The starting design is a nanobody that sits against the strands and neighbouring loops of its target, a DUF503 domain-containing protein from Chloroflexota.

Target: MVVSVCKIEILLYSRSLKEKRRVIKSLLAQIRSRKNVSAAEVGLQDKFDFSIVGLSSVSDNRKVSESIIDQTIRVIENSKFEFEIIKIEREVALGI

Starting nanobody: EVQLVESGGGLVQAGGSLRLSCVASGITIGNRALAWYRQPPGNERDWVATIKGDRTYYADSVKGRFTVSRDNAKNTLYLQMNSLEPEDTATYYCWDSRSKIWGQGTLVTVSS

Predicted structure:
Amino acid sequence: MVVSVCKIEILLYSRSLKEKRRVIKSLLAQIRSRKNVSAAEVGLQDKFDFSIVGLSSVSDNRKVSESIIDQTIRVIENSKFEFEIIKIEREVALGI
Amino acid sequence: EVQLVESGGGLVQAGGSLRLSCVASGITIGNRALAWYRQPPGNERDWVATIKGDRTYYADSVKGRFTVSRDNAKNTLYLQMNSLEPEDTATYYCWDSRSKIWGQGTLVTVSS
């Protein structure tokens, strides 16, 4: 079993937590509609213009799990919302 | 059609200062979100600073040392870098959020 994980820090330009939550909710819904990826906001929930989004993908094949993460990053990059990916951290967990 | 051209990189001693420029063509920079990123040798690209309208945002590692600004008359984005450290050595890129276009980069080397 292979699990690929990713943290993405996003600058949103939001002016309020309400505005941020709408953008993040829409982004997470787009990600969650894809197969074999899980997503959640995992940090900076109290900041109105930043967010950390966590992704995970499980597979029997490392290339597949990493490819799903790559595709998901492209979905985020190509979102029509104006925001900026400012940091990406990723790992692959092997061994269960 | 959209082009971003960085300049002003070079070799500088630690503690020194340098000003980077990014000239835009094919767009009017106006109030757009424009950013500086840097790629240290052998490492991934890191966010440095963003300007949108009259708001500025900085990575923690550069707060108080770097200042992002723009000159709309010259269609140019700037990064003023003060108190430079060897860890600031990188290729610096400008980026436009709307077009998603990167510049070619300008190399900054900070010697100890």

Numbering runs sequentially along each chain, not by an antibody scheme. All structures and binding effects here come from prediction, not laboratory tests.

In the nanobody's CDR2, Y57 rests on target L11, D49 and F50, while R55 and K52 form salt bridges with target D49 and E82. Binder A33 and K52 touch target Y13, and framework W47 covers target F50 and I86. Binder Y37, T50 and W95 gather around target E84, and S97 in CDR3 hydrogen-bonds to target E82. This design is the first incumbent, the best so far, on which each mutant is built.

## Y57→I

Is the Y57→I mutant going to bind the target worse?

Result: Yes, it is predicted to bind worse. Isoleucine keeps target L11 but loses D49 and F50, probably because it is too short to cover the patch that tyrosine spans.

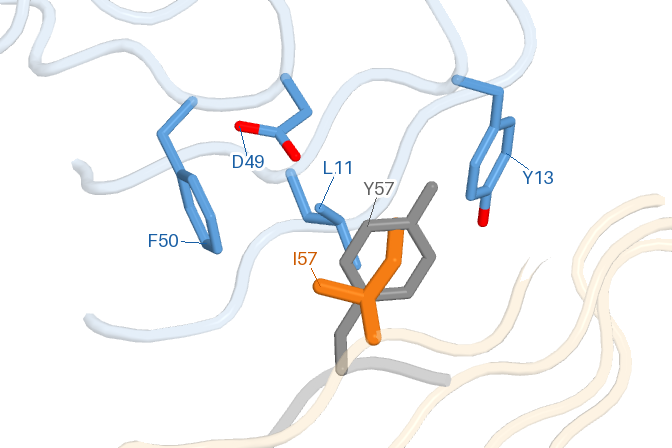
Y57→I near target L11, Y13, D49 and F50, with the old side chain gray, the new one orange and target residues blue. Each close-up shows one of several predicted models, with close polar atoms joined by dashes; the discussion ignores those that don't recur across predictions.

## T50→G and Y57→M

Does the T50→G, Y57→M mutant retain less affinity than the incumbent?

Result: Yes, its predicted affinity is lower. Glycine gives up threonine's contact with target L11 and its hydrogen bond to E84. Methionine reaches target L11 and F50 but misses D49. Either edit could be responsible.

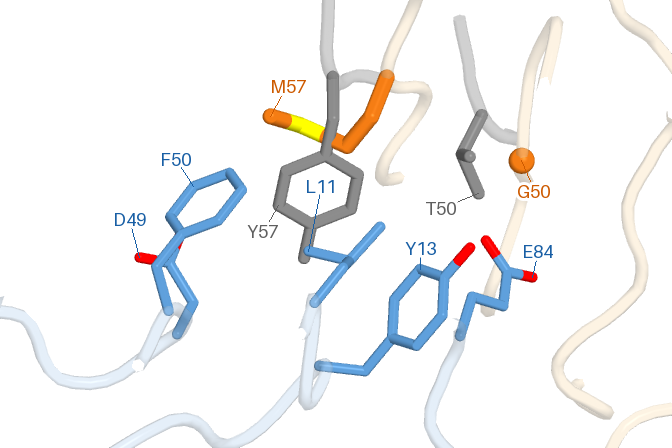
T50→G and Y57→M beside target L11, Y13, D49, F50 and E84.

## A33→Y and Y57→R

Is the nanobody a worse binder after A33→Y and Y57→R?

Result: Yes, far worse in the model, which finds no reliable placement for it. Tyrosine may crowd target Y13 where alanine fitted, or arginine may suit the greasy L11 and F50 poorly.

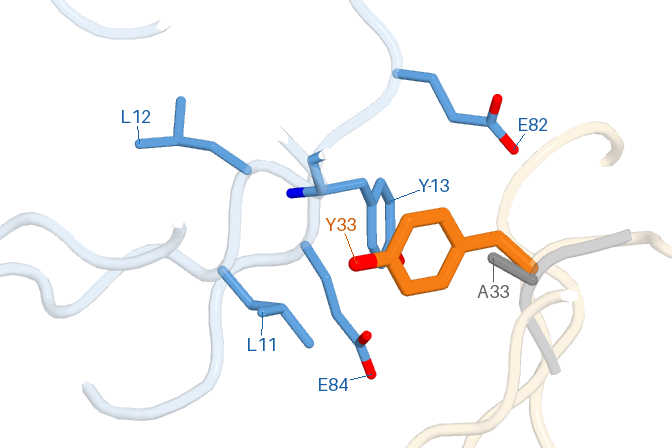
A33→Y overlaid on the earlier pose, near target L11, Y13, E82 and E84.

## R55→K

Will R55→K weaken binding?

Result: Yes, the prediction is far worse, with no convincing binding mode. Lysine keeps the charge that paired with target D49, so arginine's reach or its broader hydrogen-bonding group may be what matters.

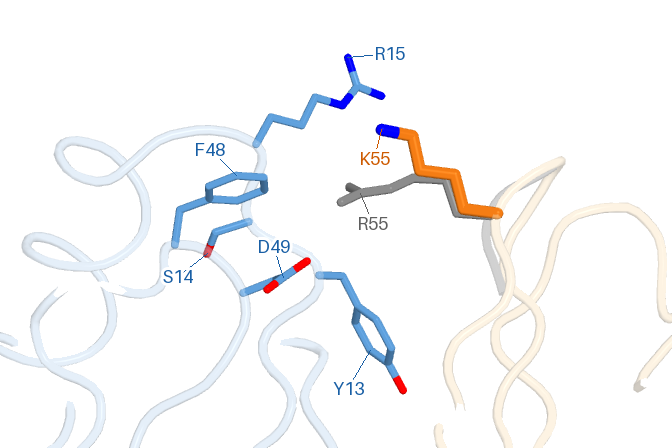
R55→K overlaid on the earlier pose, near target Y13, S14, R15 and D49.

## Y57→L

Does the Y57→L mutant hold less affinity than the incumbent?

Result: Yes, it is expected to hold less. Leucine touches target L11 and F50 but, like isoleucine, misses D49. Hydrophobic contact alone seems an incomplete substitute for tyrosine's ring and hydroxyl.

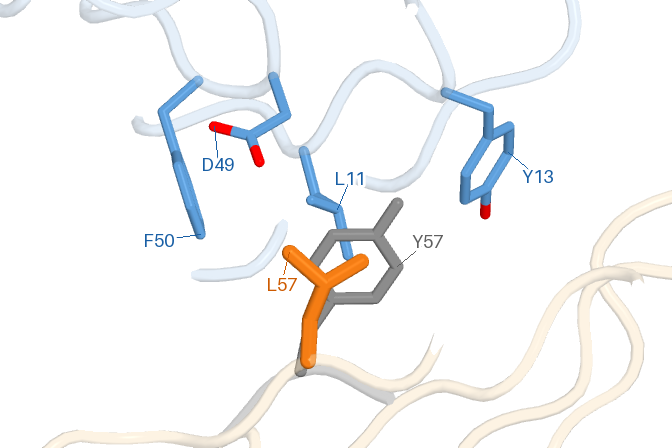
Y57→L beside target L11, Y13, D49 and F50.

## T50→V and Y57→H

Do T50→V and Y57→H make a worse binder?

Result: Yes, far worse by prediction, and its position on the target is uncertain. Valine lacks the hydroxyl that bonded to target E84, and histidine offers L11 and F50 a smaller, more polar ring. Their effects cannot be separated.

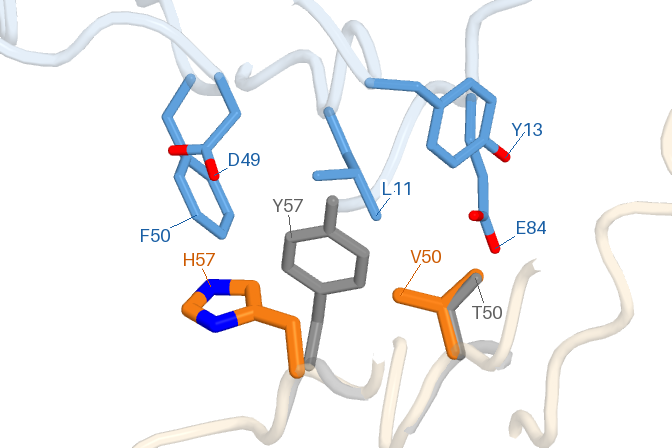
T50→V and Y57→H overlaid on the earlier pose, near target L11, D49, F50 and E84.

## S97→I

Is the S97→I mutant going to bind worse?

Result: Yes, it is computed to bind far worse and has no dependable docked structure. Serine hydrogen-bonded to target E82. Isoleucine cannot, and it probably forces greasy bulk into an acidic spot.

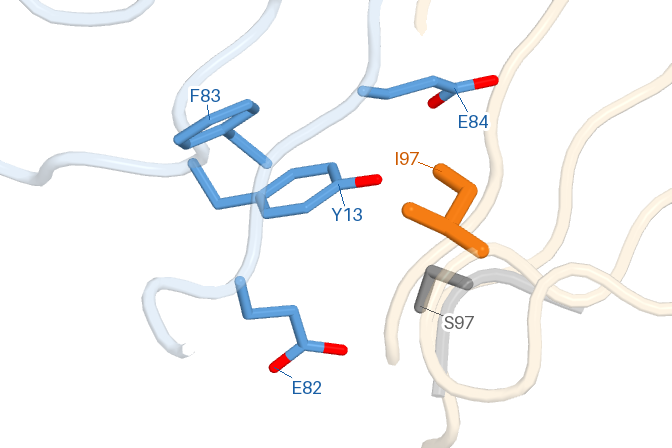
S97→I overlaid on the earlier pose, near target Y13, E82, F83 and E84.

## K52→F

Does the K52→F mutant retain less affinity than the incumbent?

Result: No, it is predicted to hold more, and it becomes the incumbent. Phenylalanine gives up the salt bridge to target E82, stays on Y13 and adds R15. Binder Y57 gains a hydrogen bond to target D49, while R55 loses its salt bridge there. A ring against aromatic Y13 plausibly outweighs the lost charge pairs.

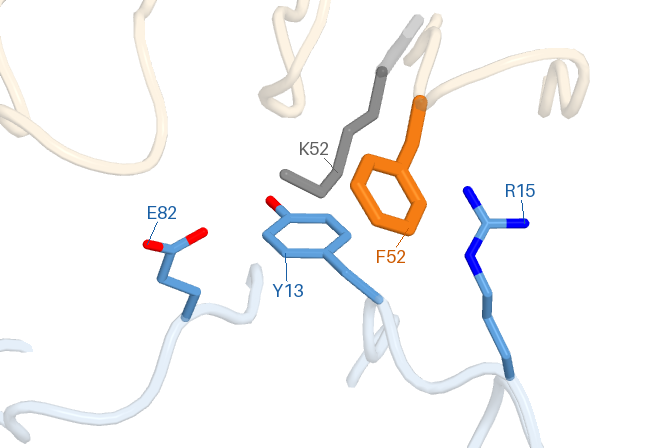
K52→F beside target Y13, R15 and E82.

## D54→N

Is the nanobody a worse binder after D54→N?

Result: No, modelled binding is about the same, and the incumbent stays. Neither side chain has lasting contact with the target. Binder F52 slips off target R15 at no evident net cost, so that contact may be secondary.

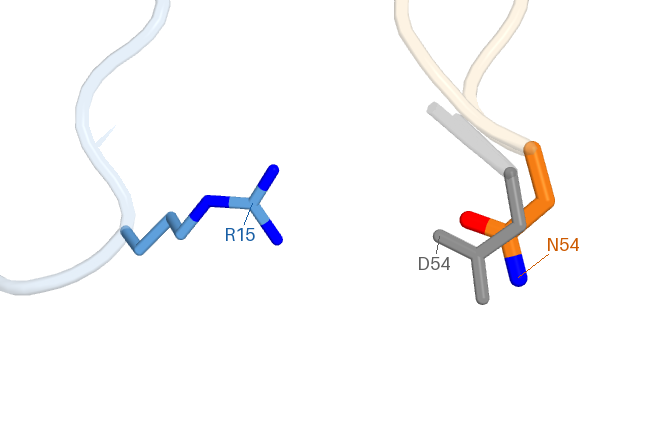
D54→N with target R15.

## F52→R and R55→G

Will the F52→R, R55→G mutant bind worse?

Result: Yes, far worse in the prediction. Arginine 52 still touches target Y13 but brings positive charge close to R15. Glycine removes the hydrogen bond that R55 makes to the target's S14 backbone in the incumbent, and binder Y57 loses its bond to D49. Both edits may contribute.

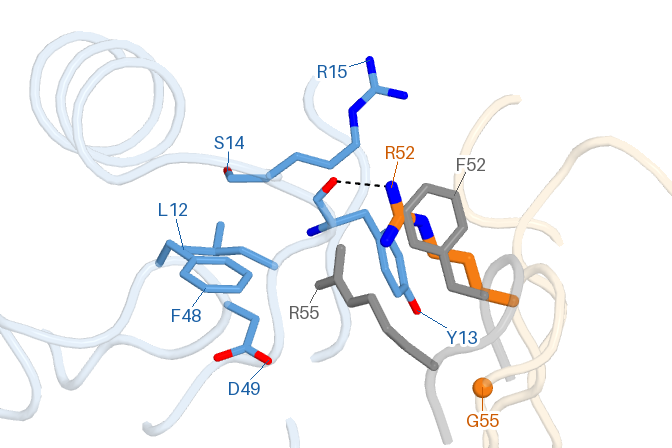
F52→R and R55→G near target Y13, S14, R15 and D49.

## W95→M and R98→K

Does the W95→M, R98→K mutant keep less affinity than the incumbent?

Result: No, its computed affinity is higher, and both edits carry forward. Methionine only grazes target E84, where tryptophan lay against it, and lysine touches target E82 without arginine's salt bridge. Binder Y37 and W47 now press on E84, and T50 lets go of it. Less bulk may let the framework settle closer, but neither edit can be credited alone.

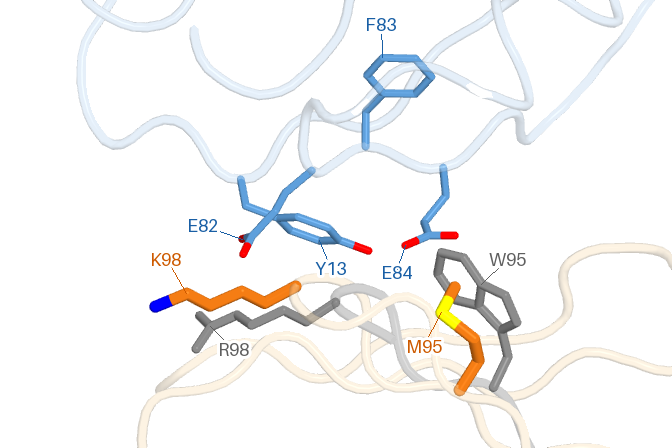
W95→M and R98→K near target Y13, E82, F83 and E84.

## K98→Y

Does K98→Y leave a worse binder than the incumbent?

Result: Yes, a far worse one according to the model. Tyrosine still touches target E82, and binder Y57 loses its packing on D49. These small shifts hardly explain the drop, though losing positive charge beside a glutamate may matter.

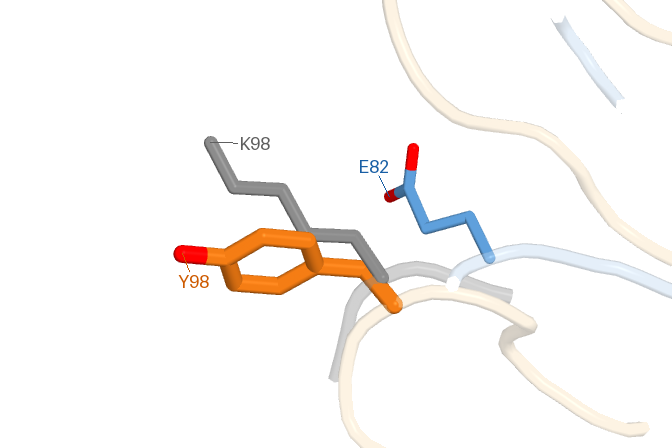
K98→Y beside target E82.

## A35→H and Y57→H

Is the A35→H, Y57→H mutant going to bind worse?

Result: Yes, it is predicted to be far worse, with no trustworthy complex. Alanine only brushed target E84, and histidine may not fit there. The other edit removes the tyrosine that spanned target L11, D49 and F50, so the cause is unresolved.

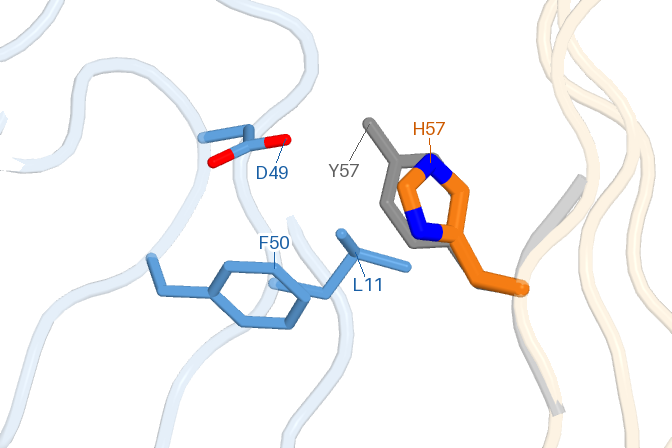
Y57→H overlaid on the earlier pose, near target L11, D49 and F50.

## T50→S

Does the T50→S mutant retain less affinity than the incumbent?

Result: No, it is expected to hold more, and it takes over as incumbent. Serine leaves target L11 but keeps the packing and hydrogen bond that threonine now has with Y13. Binder K100 gains contact with target K80. Dropping a methyl group while keeping the hydroxyl may ease the fit.

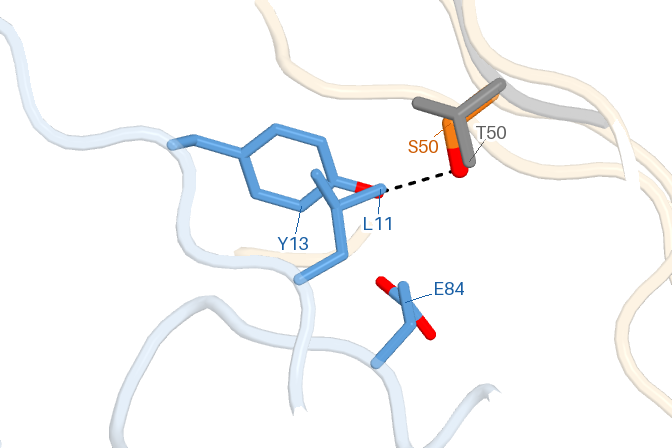
T50→S beside target L11, Y13 and E84.

## Y57→S and S97→V

Is the nanobody a worse binder after Y57→S and S97→V?

Result: Yes, modelled binding is far worse. Serine 57 touches only target L11, abandoning D49 and F50. Valine stays against target Y13 and E82 but cannot make the hydrogen bond to E84 that S97 has in the incumbent. Both losses echo earlier single edits at these positions.

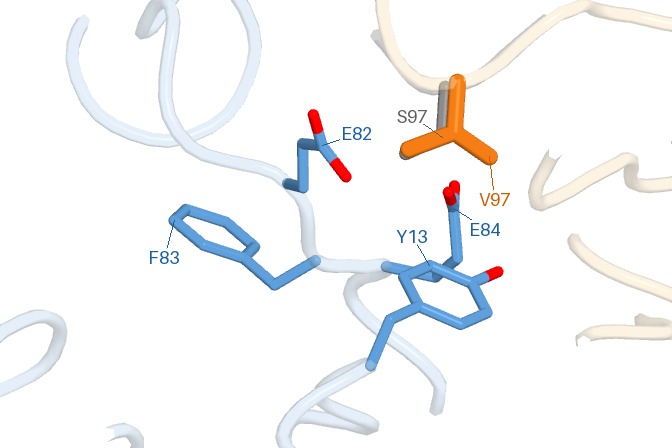
S97→V beside target Y13, E82, F83 and E84.

## S50→T and F52→K

Will S50→T and F52→K weaken binding?

Result: Yes, greatly, by prediction. Lysine regains the salt bridge to target E82 but leaves R15, and threonine makes no hydrogen bond to Y13. Binder R55 also loses target S14, and Y57 loses D49. Restoring the charge pair does not appear to make up for these losses.

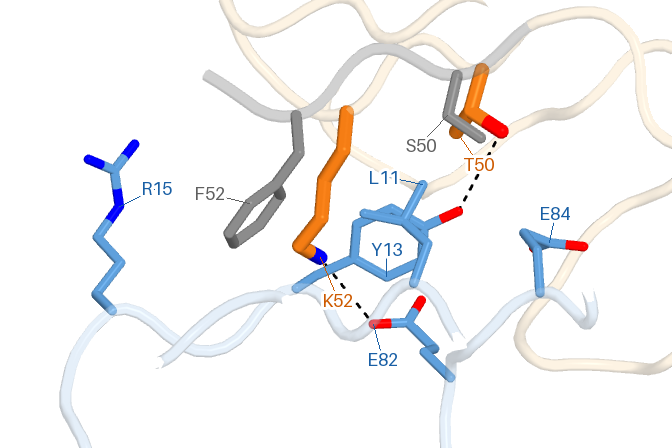
S50→T and F52→K near target L11, Y13, R15, E82 and E84.

## What this target wants

The best design carries T50→S, K52→F, W95→M and R98→K. It is predicted to bind far better than the start, with a confidently modelled interface.

Final nanobody: EVQLVESGGGLVQAGGSLRLSCVASGITIGNRALAWYRQPPGNERDWVASIFGDRTYYADSVKGRFTVSRDNAKNTLYLQMNSLEPEDTATYYCMDSKSKIWGQGTLVTVSS

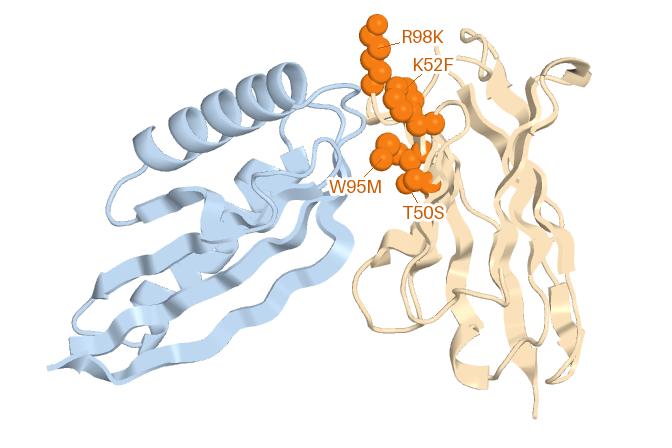
The final complex, with the target pale blue, the binder pale orange and side chains that differ from the start as orange spheres.

The predictions favor a CDR2 with tyrosine at 57 spanning target L11, D49 and F50, and arginine at 55 reaching target D49 and the S14 backbone. Against target Y13, they favor an aromatic ring at binder 52 and a small hydroxyl side chain at 50.

At the acidic target pair E82 and E84, they favor serine at binder 97 and, as a joint change, methionine at 95 with lysine at 98. Framework Y37 and W47 lie against E84 in the best design, though neither is varied here.

The predictions argue against aliphatic replacements at 57, lysine at 55, branched hydrophobic residues at 97 and tyrosine at 98. Bulk at 33 or 35 and arginine at 52 are suspect, but appear only alongside other edits. A salt bridge is not worth keeping at any cost, since both edits that give one up at target E82 belong to the best design.